# Antibody Fv design against a DUF192 domain-containing protein

The target is a DUF192 domain-containing protein from a Planctomycetota bacterium.

Target sequence: MVCRNLTKGNVVASRLAMADTFETRRRGYLGRTSIEPGEGMLLTPCYAIHMVGMKFALDVVFLDREMRVVAAYADVPPGTLNRSSRKAHSTLELPAGTIAAKRIEVGDTLQVLTPEEAKAAPEAKAEAK

Starting Fv, numbered sequentially along each chain: VH: QVQLQESGPGLVKPSETLSLTCTVSGYSLISGKAWGWIRQPPGKGLEWIGSIYTTVRTYYNPSLKTRVTISVDTSKNQFSLKLSSVTAADTAVYYCARILLLKNQRTGRISPIFFIWGQGTMVTVSS VL: QSALTQPPSASGSPGQSVTISCTGTSSNIGGGYGVSWYQQHPGKAPKLMIYENSNRRSGVPDRFSGSKSGNTASLTVSGLQAEDEADYYCSSRTDGDSSVFGGGTKLTVL

Backbone model:
């Protein structure tokens, strides 16, 4: 899957995994030693996360039911006991630094697309830098 | 590959409620996608019925708004149409569709496109 | 009545070009909302051909092209082939958050 920022017109993650079952939400990125640029995971439903057992930091983005960014936490370290948002319905986990690099801001609306759909919605020119 | 399939009764009596289901394969409806219903009376043009965004936000054709409900069942990966108090004028082929929202870079306007269509199901309203 | 006006029919001979118009108002096409075009063969579901005025969907031949000026969008089919005989619908969004379709154009290949 692909995660695109509809508000800004840029790609946030080109290799988005879906965690929409109890087991996949519980696992998340546990067991991994690294995460590559362009990877991401959408946990749904999910309003809270922890980093206990994680081996690397993540950027964490909380989304409401309309896929609007309600909170964004950069560089959440391994072992963090809790990050949450009462307004969230889903949580997007990204490589550390992605919030800054992709200019993710509270109020932005995100989309989940197939690769074919992402071709119909080309990235905005502003990403060229 | 994403596929959409309409299902429901092909015959509905006047004054009753038309109820259709669209089953989606190849996608999870949980992921904040947009879906719609379009109909086409025999020998006539396409008419947008309504759309549902992100499982909760709906928009309906003003001419049908008082009679239309669109909803999502994420556990079955389905979305549904209910049209109440039907008459012969509601006889049509009913299509479900995947809606893609696009931002126009020049105007900033966001517009839907009907990206993937089901094959359609004929519904006849008759005694 | 359709919110977008299309000619009810159009025709051309194989190899020629045909242009189908779609005229709206300042509340839809003229308000900066993108126009999409759908092809429908008899008994089949519509298929998206053109979106955001001029972009072809993957797999659509380049002899299909779209444009927009003011309140009017156009679909041009060049190098007409027998398989292009179908109904064509334009669509756009309104300021009232509705989607609207044109009345459709029956394209005949002579």

All structures and binding outcomes here are computed predictions, not measurements.

## Candidate 1

Heavy-chain K103Q and F115N are strongly disfavored by the calculation. In the reference, initially the starting Fv, CDR-H3 Lys103 hydrogen-bonds to the backbone of target Thr7, and Phe115 lies against target Glu116, Glu117 and Ala120. A small, polar asparagine probably covers that helix poorly, but the candidate has no reliable pose, and neither mutation is tested alone.

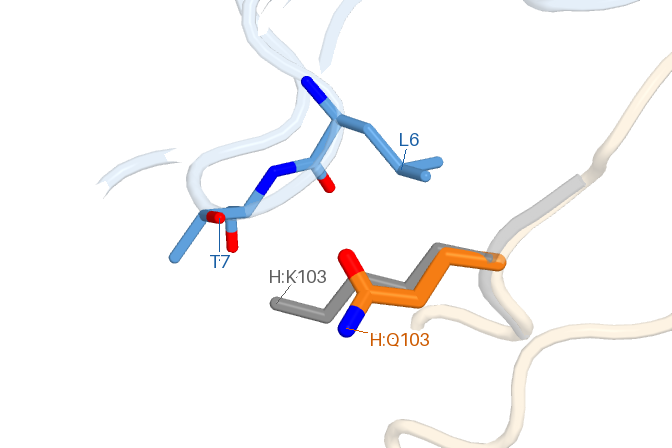
Heavy-chain K103Q near target Leu6 and Thr7, laid onto the reference pose, with the old side chain gray, the new one orange and target residues blue. Only one of the repeated predictions is pictured each time, with dashes for its possible hydrogen bonds; the text counts only contacts that most of the models share.

## Candidate 2

With heavy-chain L29S, K33L, K103L and P112R, the Fv is predicted to bind far worse. Leucine cannot replace the side-chain hydrogen bond from Lys103 to target Thr7. Lys33 only grazes the target, while Leu29 and Pro112 make no consistent contact, though they may support loop shape. The model cannot place this candidate with confidence, so the cause remains open.

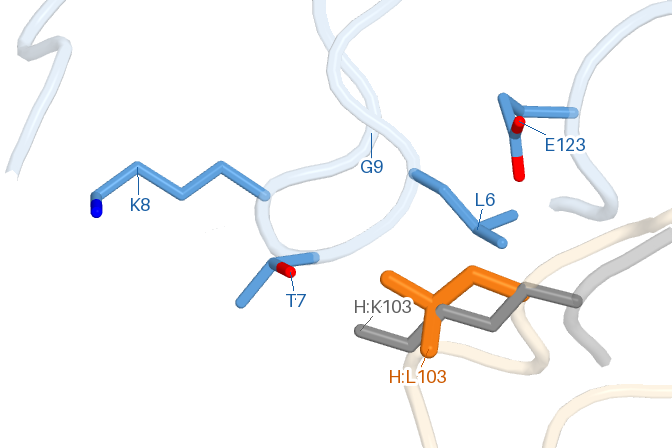
Heavy-chain K103L beside target Leu6, Thr7, Lys8 and Gly9.

## Candidate 3

The pair heavy-chain I30L and L102Q ranks lower. In CDR-H1, Leu30 settles against target Met18 and Asp20, where isoleucine only brushed Asp20. In CDR-H3, Gln102 trades leucine's packing on target Ala121 for a hydrogen bond to the Ala124 backbone. Light-chain Tyr51 also loses its hold on target Ala120. The new contacts may not repay what is lost around these alanines.

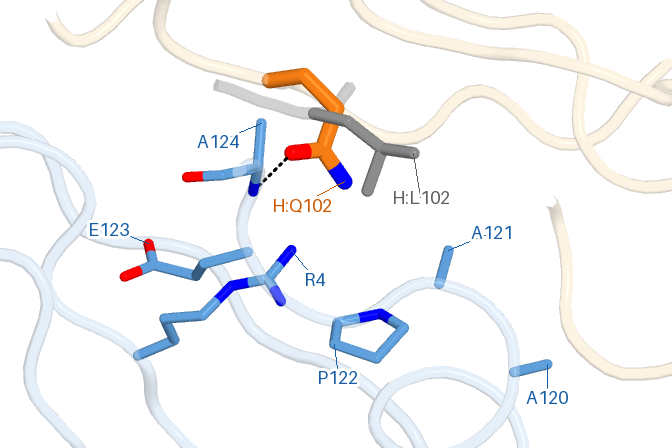
Heavy-chain L102Q near target Arg4 and Ala120 through Ala124.

## Candidate 4

Heavy-chain Y27P, I30Q and L101V with light-chain Y51K give a large negative predicted effect. Several contact residues change together. Tyr27 covers target Met1, Thr114 and Glu117; Leu101 rests on target Leu6 and makes a backbone hydrogen bond with Gln111; and framework Tyr51 holds target Ala120. No trustworthy pose emerges to show which change matters most.

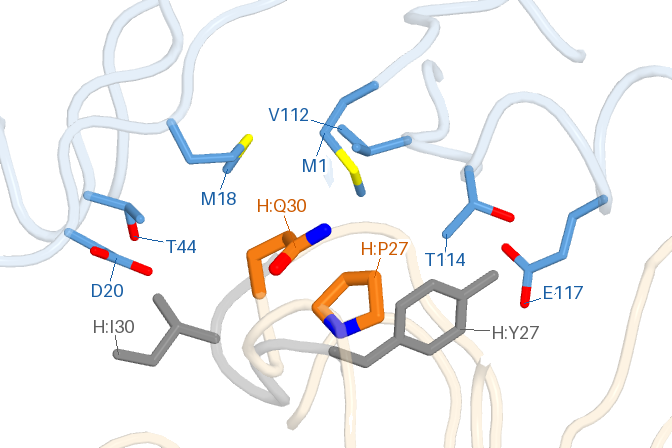
Heavy-chain Y27P and I30Q with target Met1, Met18, Asp20, Thr114 and Glu117.

## Candidate 5

The Fv carrying heavy-chain S28Q and R57H is expected to be a much weaker binder. Ser28 hydrogen-bonds to target Asp20, and CDR-H2 Arg57 forms a salt bridge with target Glu66, despite the like charge of nearby Arg68. Histidine, shorter and mostly neutral, is unlikely to keep that bridge. The pose is too uncertain to confirm this.

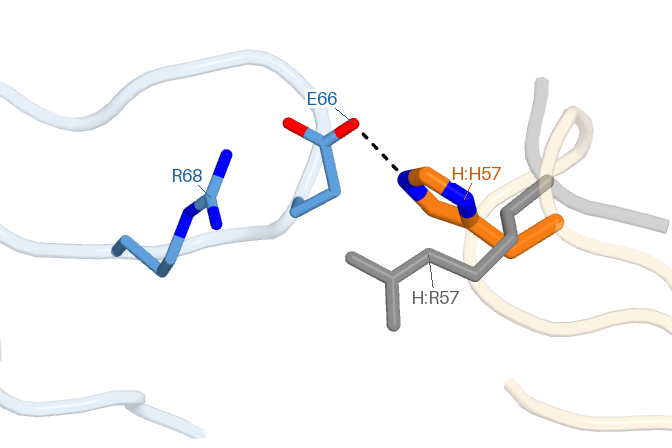
Heavy-chain R57H beside target Glu66 and Arg68.

## Candidate 6

Heavy-chain Y27D and T54N leave the ranking about level. Asp27 gives up tyrosine's packing and hydrogen bond and brings a negative charge near target Glu117. Asn54 stays against target Glu66, shifting its hydrogen bond from the Arg65 backbone to that of Glu66. Heavy-chain Gly32, Lys33 and Arg98 gain contacts with target Val112, which may compensate. The reference stands.

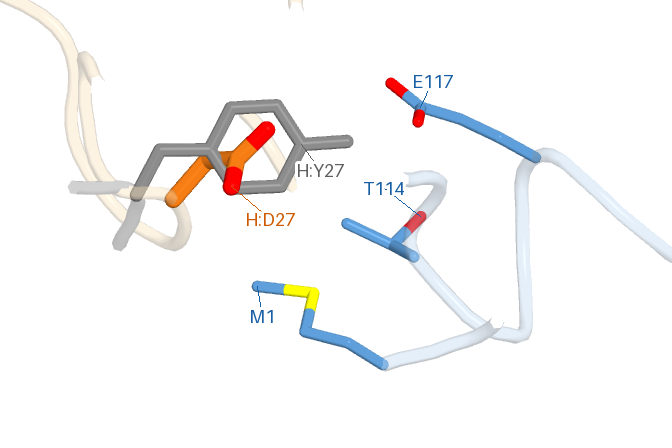
Heavy-chain Y27D near target Met1, Thr114 and Glu117.

## Candidate 7

The calculation disfavors heavy-chain F115Y with light-chain Y51R. Both original rings meet target Ala120. One gains a hydroxyl and the other gives way to a flexible, charged side chain, and either change might suit this small nonpolar surface poorly. No dependable pose is available to check.

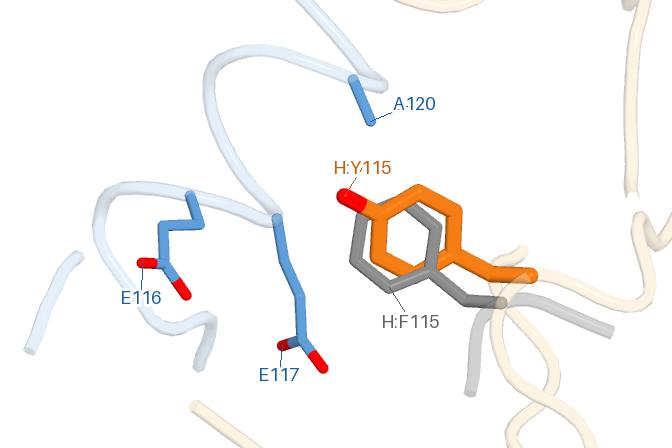
Heavy-chain F115Y at target Glu116, Glu117 and Ala120.

## Candidate 8

Heavy-chain K33A and P112V with light-chain N53D and R93L have essentially no predicted effect and are not kept. Only Lys33 touches the target beforehand, lightly, and none of the replacements makes lasting contact. Heavy-chain Tyr27 loses its hydrogen bond to target Glu117, while Gln105 takes over from Lys103 in bonding to the target Thr7 backbone. The Lys103 bond itself therefore seems replaceable.

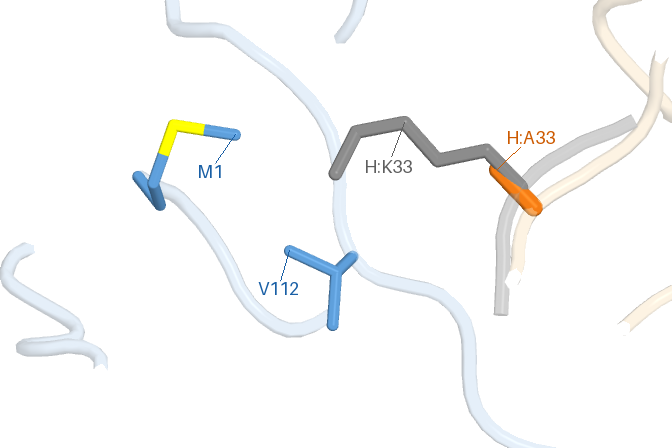
Heavy-chain K33A near target Met1 and Val112.

## Candidate 9

With heavy-chain K33M and R106K, predicted binding is about unchanged. Met33 skims target Met1 and Val112 just as lysine does, and Lys106 newly reaches target Ala126. Heavy-chain Arg98 gains contacts, but Leu102 leaves target Ala121. Gains and losses appear to cancel, and the reference stays.

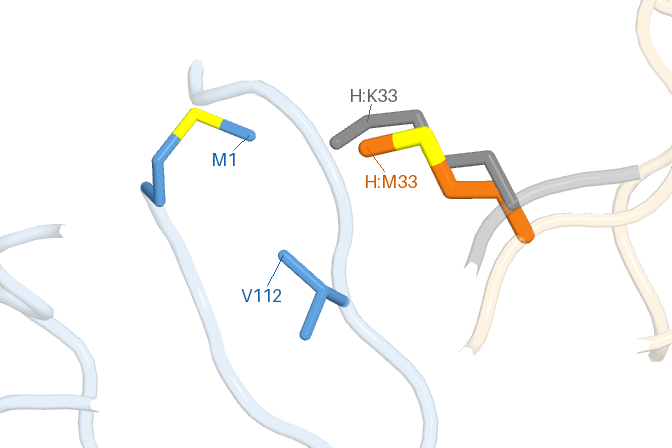
Heavy-chain K33M beside target Met1 and Val112.

## Candidate 10

Heavy-chain S31G and L102Y rank alongside the reference without replacing it. Position 31 remains a marginal contact. Tyr102 keeps the packing on target Ala121, hydrogen-bonds to its backbone and extends to target Arg4. A ring evidently fits here, although the added contacts bring this pair no predicted gain.

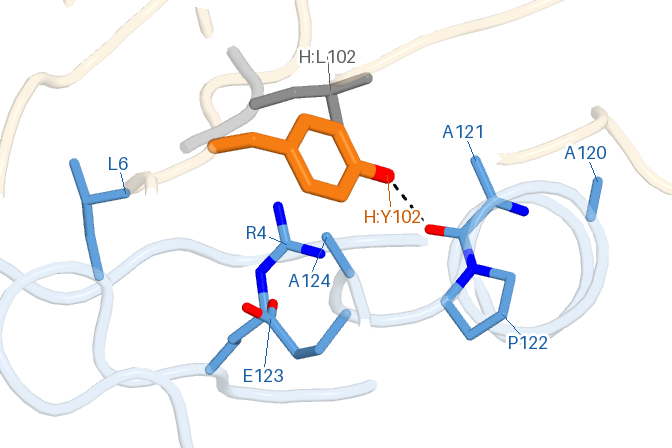
Heavy-chain L102Y among target Arg4, Leu6 and Ala120 through Ala124.

## Candidate 11

Heavy-chain Q105V and F115H rank far lower. Gln105 normally lies against target Ala124, and histidine puts a smaller, more polar ring where Phe115 meets the target helix. The pose is unresolved. Asparagine, tyrosine and histidine at 115 all appear in disfavored candidates, suggesting a preference for phenylalanine, though each comes with another mutation.

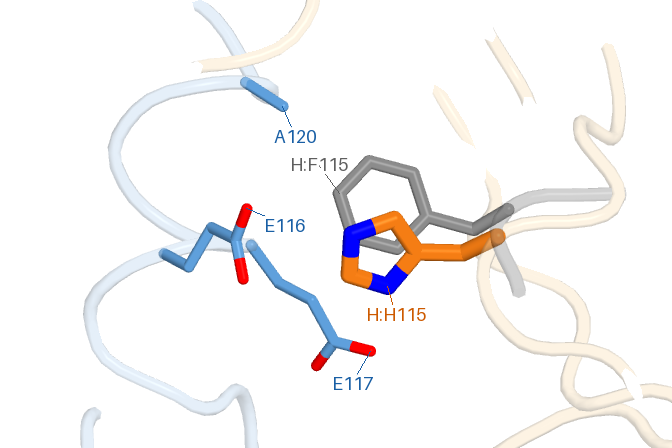
Heavy-chain F115H at target Glu116, Glu117 and Ala120.

## Candidate 12

The predicted effect of heavy-chain S31A, R57H and L102P with light-chain Y51I is strongly negative. The arginine that pairs with target Glu66 and the tyrosine on target Ala120 are both removed, and proline may distort CDR-H3 near target Ala121. Ser31 has little contact to lose. Without a credible pose, these explanations cannot be separated.

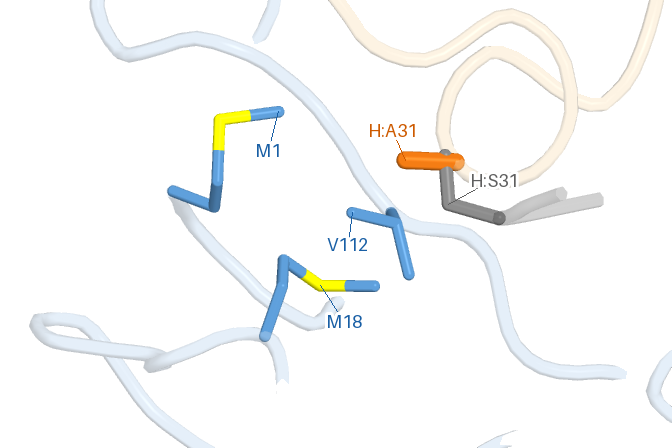
Heavy-chain S31A near target Met1, Met18 and Val112, laid onto the reference pose.

## Candidate 13

Heavy-chain G32L and T55Y are favored by the calculation. In CDR-H1, Gly32 scarcely reaches target Met67, whereas Leu32 nestles against target Met1, Val112, Leu113 and Thr114. Tyr55 adds only a glancing contact with target Arg65. The pose shifts, and heavy-chain Tyr27 loses its hydrogen bond to target Glu117. Covering a largely hydrophobic patch with leucine is the likelier source of the gain. This candidate becomes the reference.

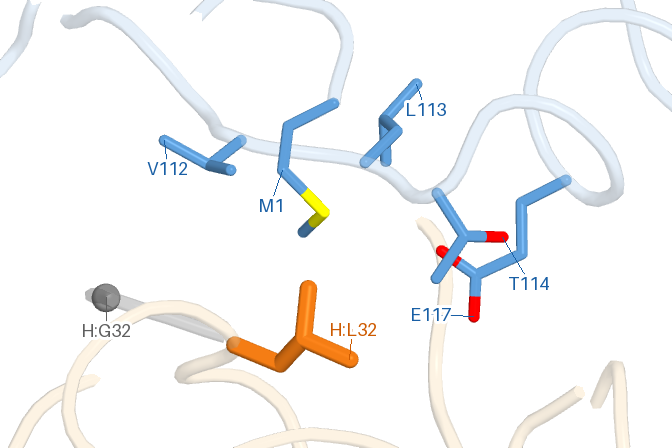
Heavy-chain G32L at target Met1, Val112, Leu113 and Thr114, with the old binder laid onto the new pose.

## Candidate 14

The ranking barely moves with heavy-chain I30V and Y55M, and neither is retained. Val30, like isoleucine, only brushes target Asp20 and Thr44. Met55 drops the faint contact with target Arg65 at no evident cost, which supports Leu32 as the main contributor in candidate 13.

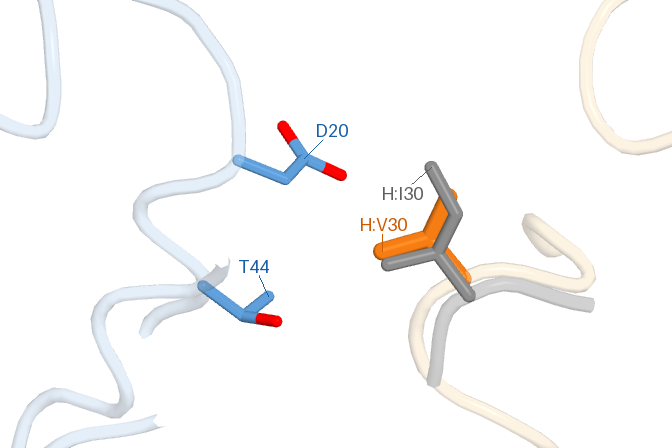
Heavy-chain I30V near target Asp20 and Thr44.

## Candidate 15

With heavy-chain L102F and Q105R, the Fv is predicted to bind better. Leu102 makes only light contacts in the shifted pose, while Phe102 presses against target Arg4, Ala121 and Glu123. Gln105 hydrogen-bonds to the target Gly9 backbone; the longer, charged Arg105 instead bonds to the backbone of Leu6 and Thr7, forms a salt bridge with Glu123 and reaches Ala126. Either mutation could account for the gain, and both enter the reference.

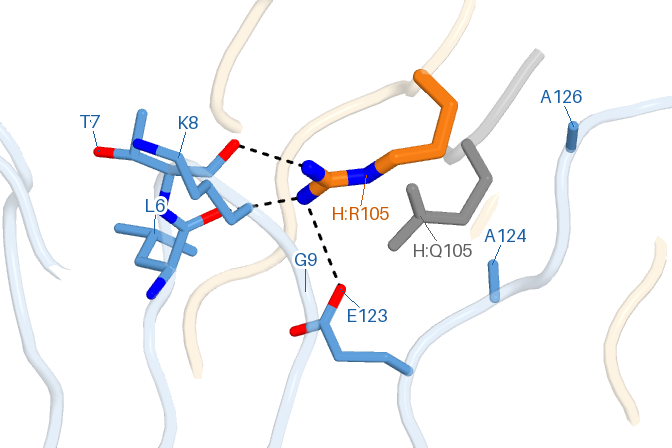
Heavy-chain Q105R among target Leu6, Thr7, Gly9, Glu123 and Ala126.

## Candidate 16

Heavy-chain Y53H, L100I and R105Q with light-chain D97G yield what is expected to be a stronger binder. Branched Ile100 keeps leucine's contact with target Glu117 and adds target Leu113, extending the hydrophobic packing. Positions 53 and 97 stay clear of the target. The restored Gln105 only grazes target Leu6 through Gly9, so the Glu123 salt bridge is dispensable in this combination. Ile100 is a plausible contributor, but it is not tested alone. This candidate becomes the reference.

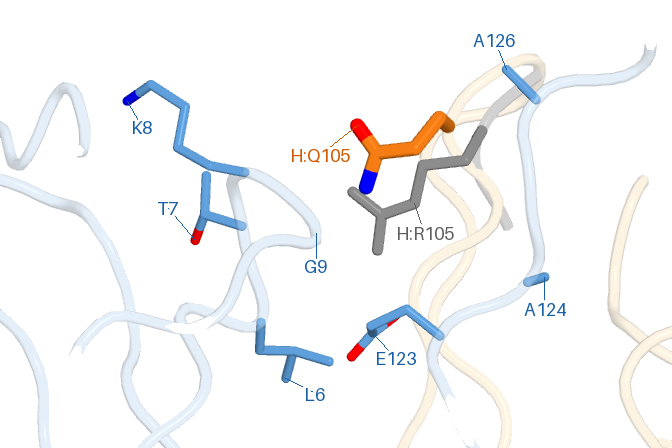
Heavy-chain R105Q near target Leu6 through Gly9, Glu123 and Ala126.

## What the predictions favor against this target

Candidate 16 is the best design and ranks far above the start, with a confidently modelled interface. It carries heavy-chain G32L, Y53H, T55Y, L100I and L102F, plus light-chain D97G.

Final sequence: VH: QVQLQESGPGLVKPSETLSLTCTVSGYSLISLKAWGWIRQPPGKGLEWIGSIHTYVRTYYNPSLKTRVTISVDTSKNQFSLKLSSVTAADTAVYYCARIILFKNQRTGRISPIFFIWGQGTMVTVSS VL: QSALTQPPSASGSPGQSVTISCTGTSSNIGGGYGVSWYQQHPGKAPKLMIYENSNRRSGVPDRFSGSKSGNTASLTVSGLQAEDEADYYCSSRTDGGSSVFGGGTKLTVL

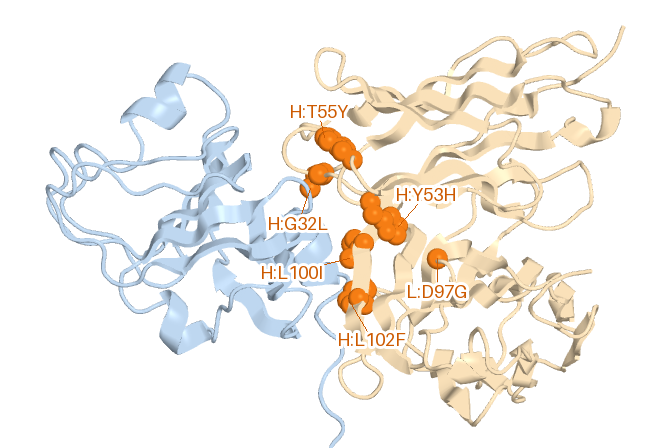
The final complex, with the target pale blue, the binder pale orange and side chains that differ from the start as orange spheres.

The predictions favor nonpolar coverage of target Met1 and Val112 through Thr114, supplied by heavy-chain Leu32 and Ile100. Heavy-chain Leu101, Lys103 and Ile110 cover target Leu6. Around target Ala120 and Ala121, the preferred design uses aromatic rings: heavy-chain Phe102 and Phe115, and light-chain Tyr51. Positive charge suits heavy-chain positions 57 and 98, where arginines pair with target Glu66 and Glu117.

Every candidate that replaces heavy-chain Arg57, Lys103 or Phe115, or light-chain Tyr51, ranks lower, as do those with glutamine or proline at heavy-chain 102. These changes are best avoided, though none is tested alone. Heavy-chain positions 33, 55 and 106 look more tolerant. Extra polar contacts do not reliably raise the ranking, while each favored candidate adds hydrophobic packing and preserves the existing rings on the target helix.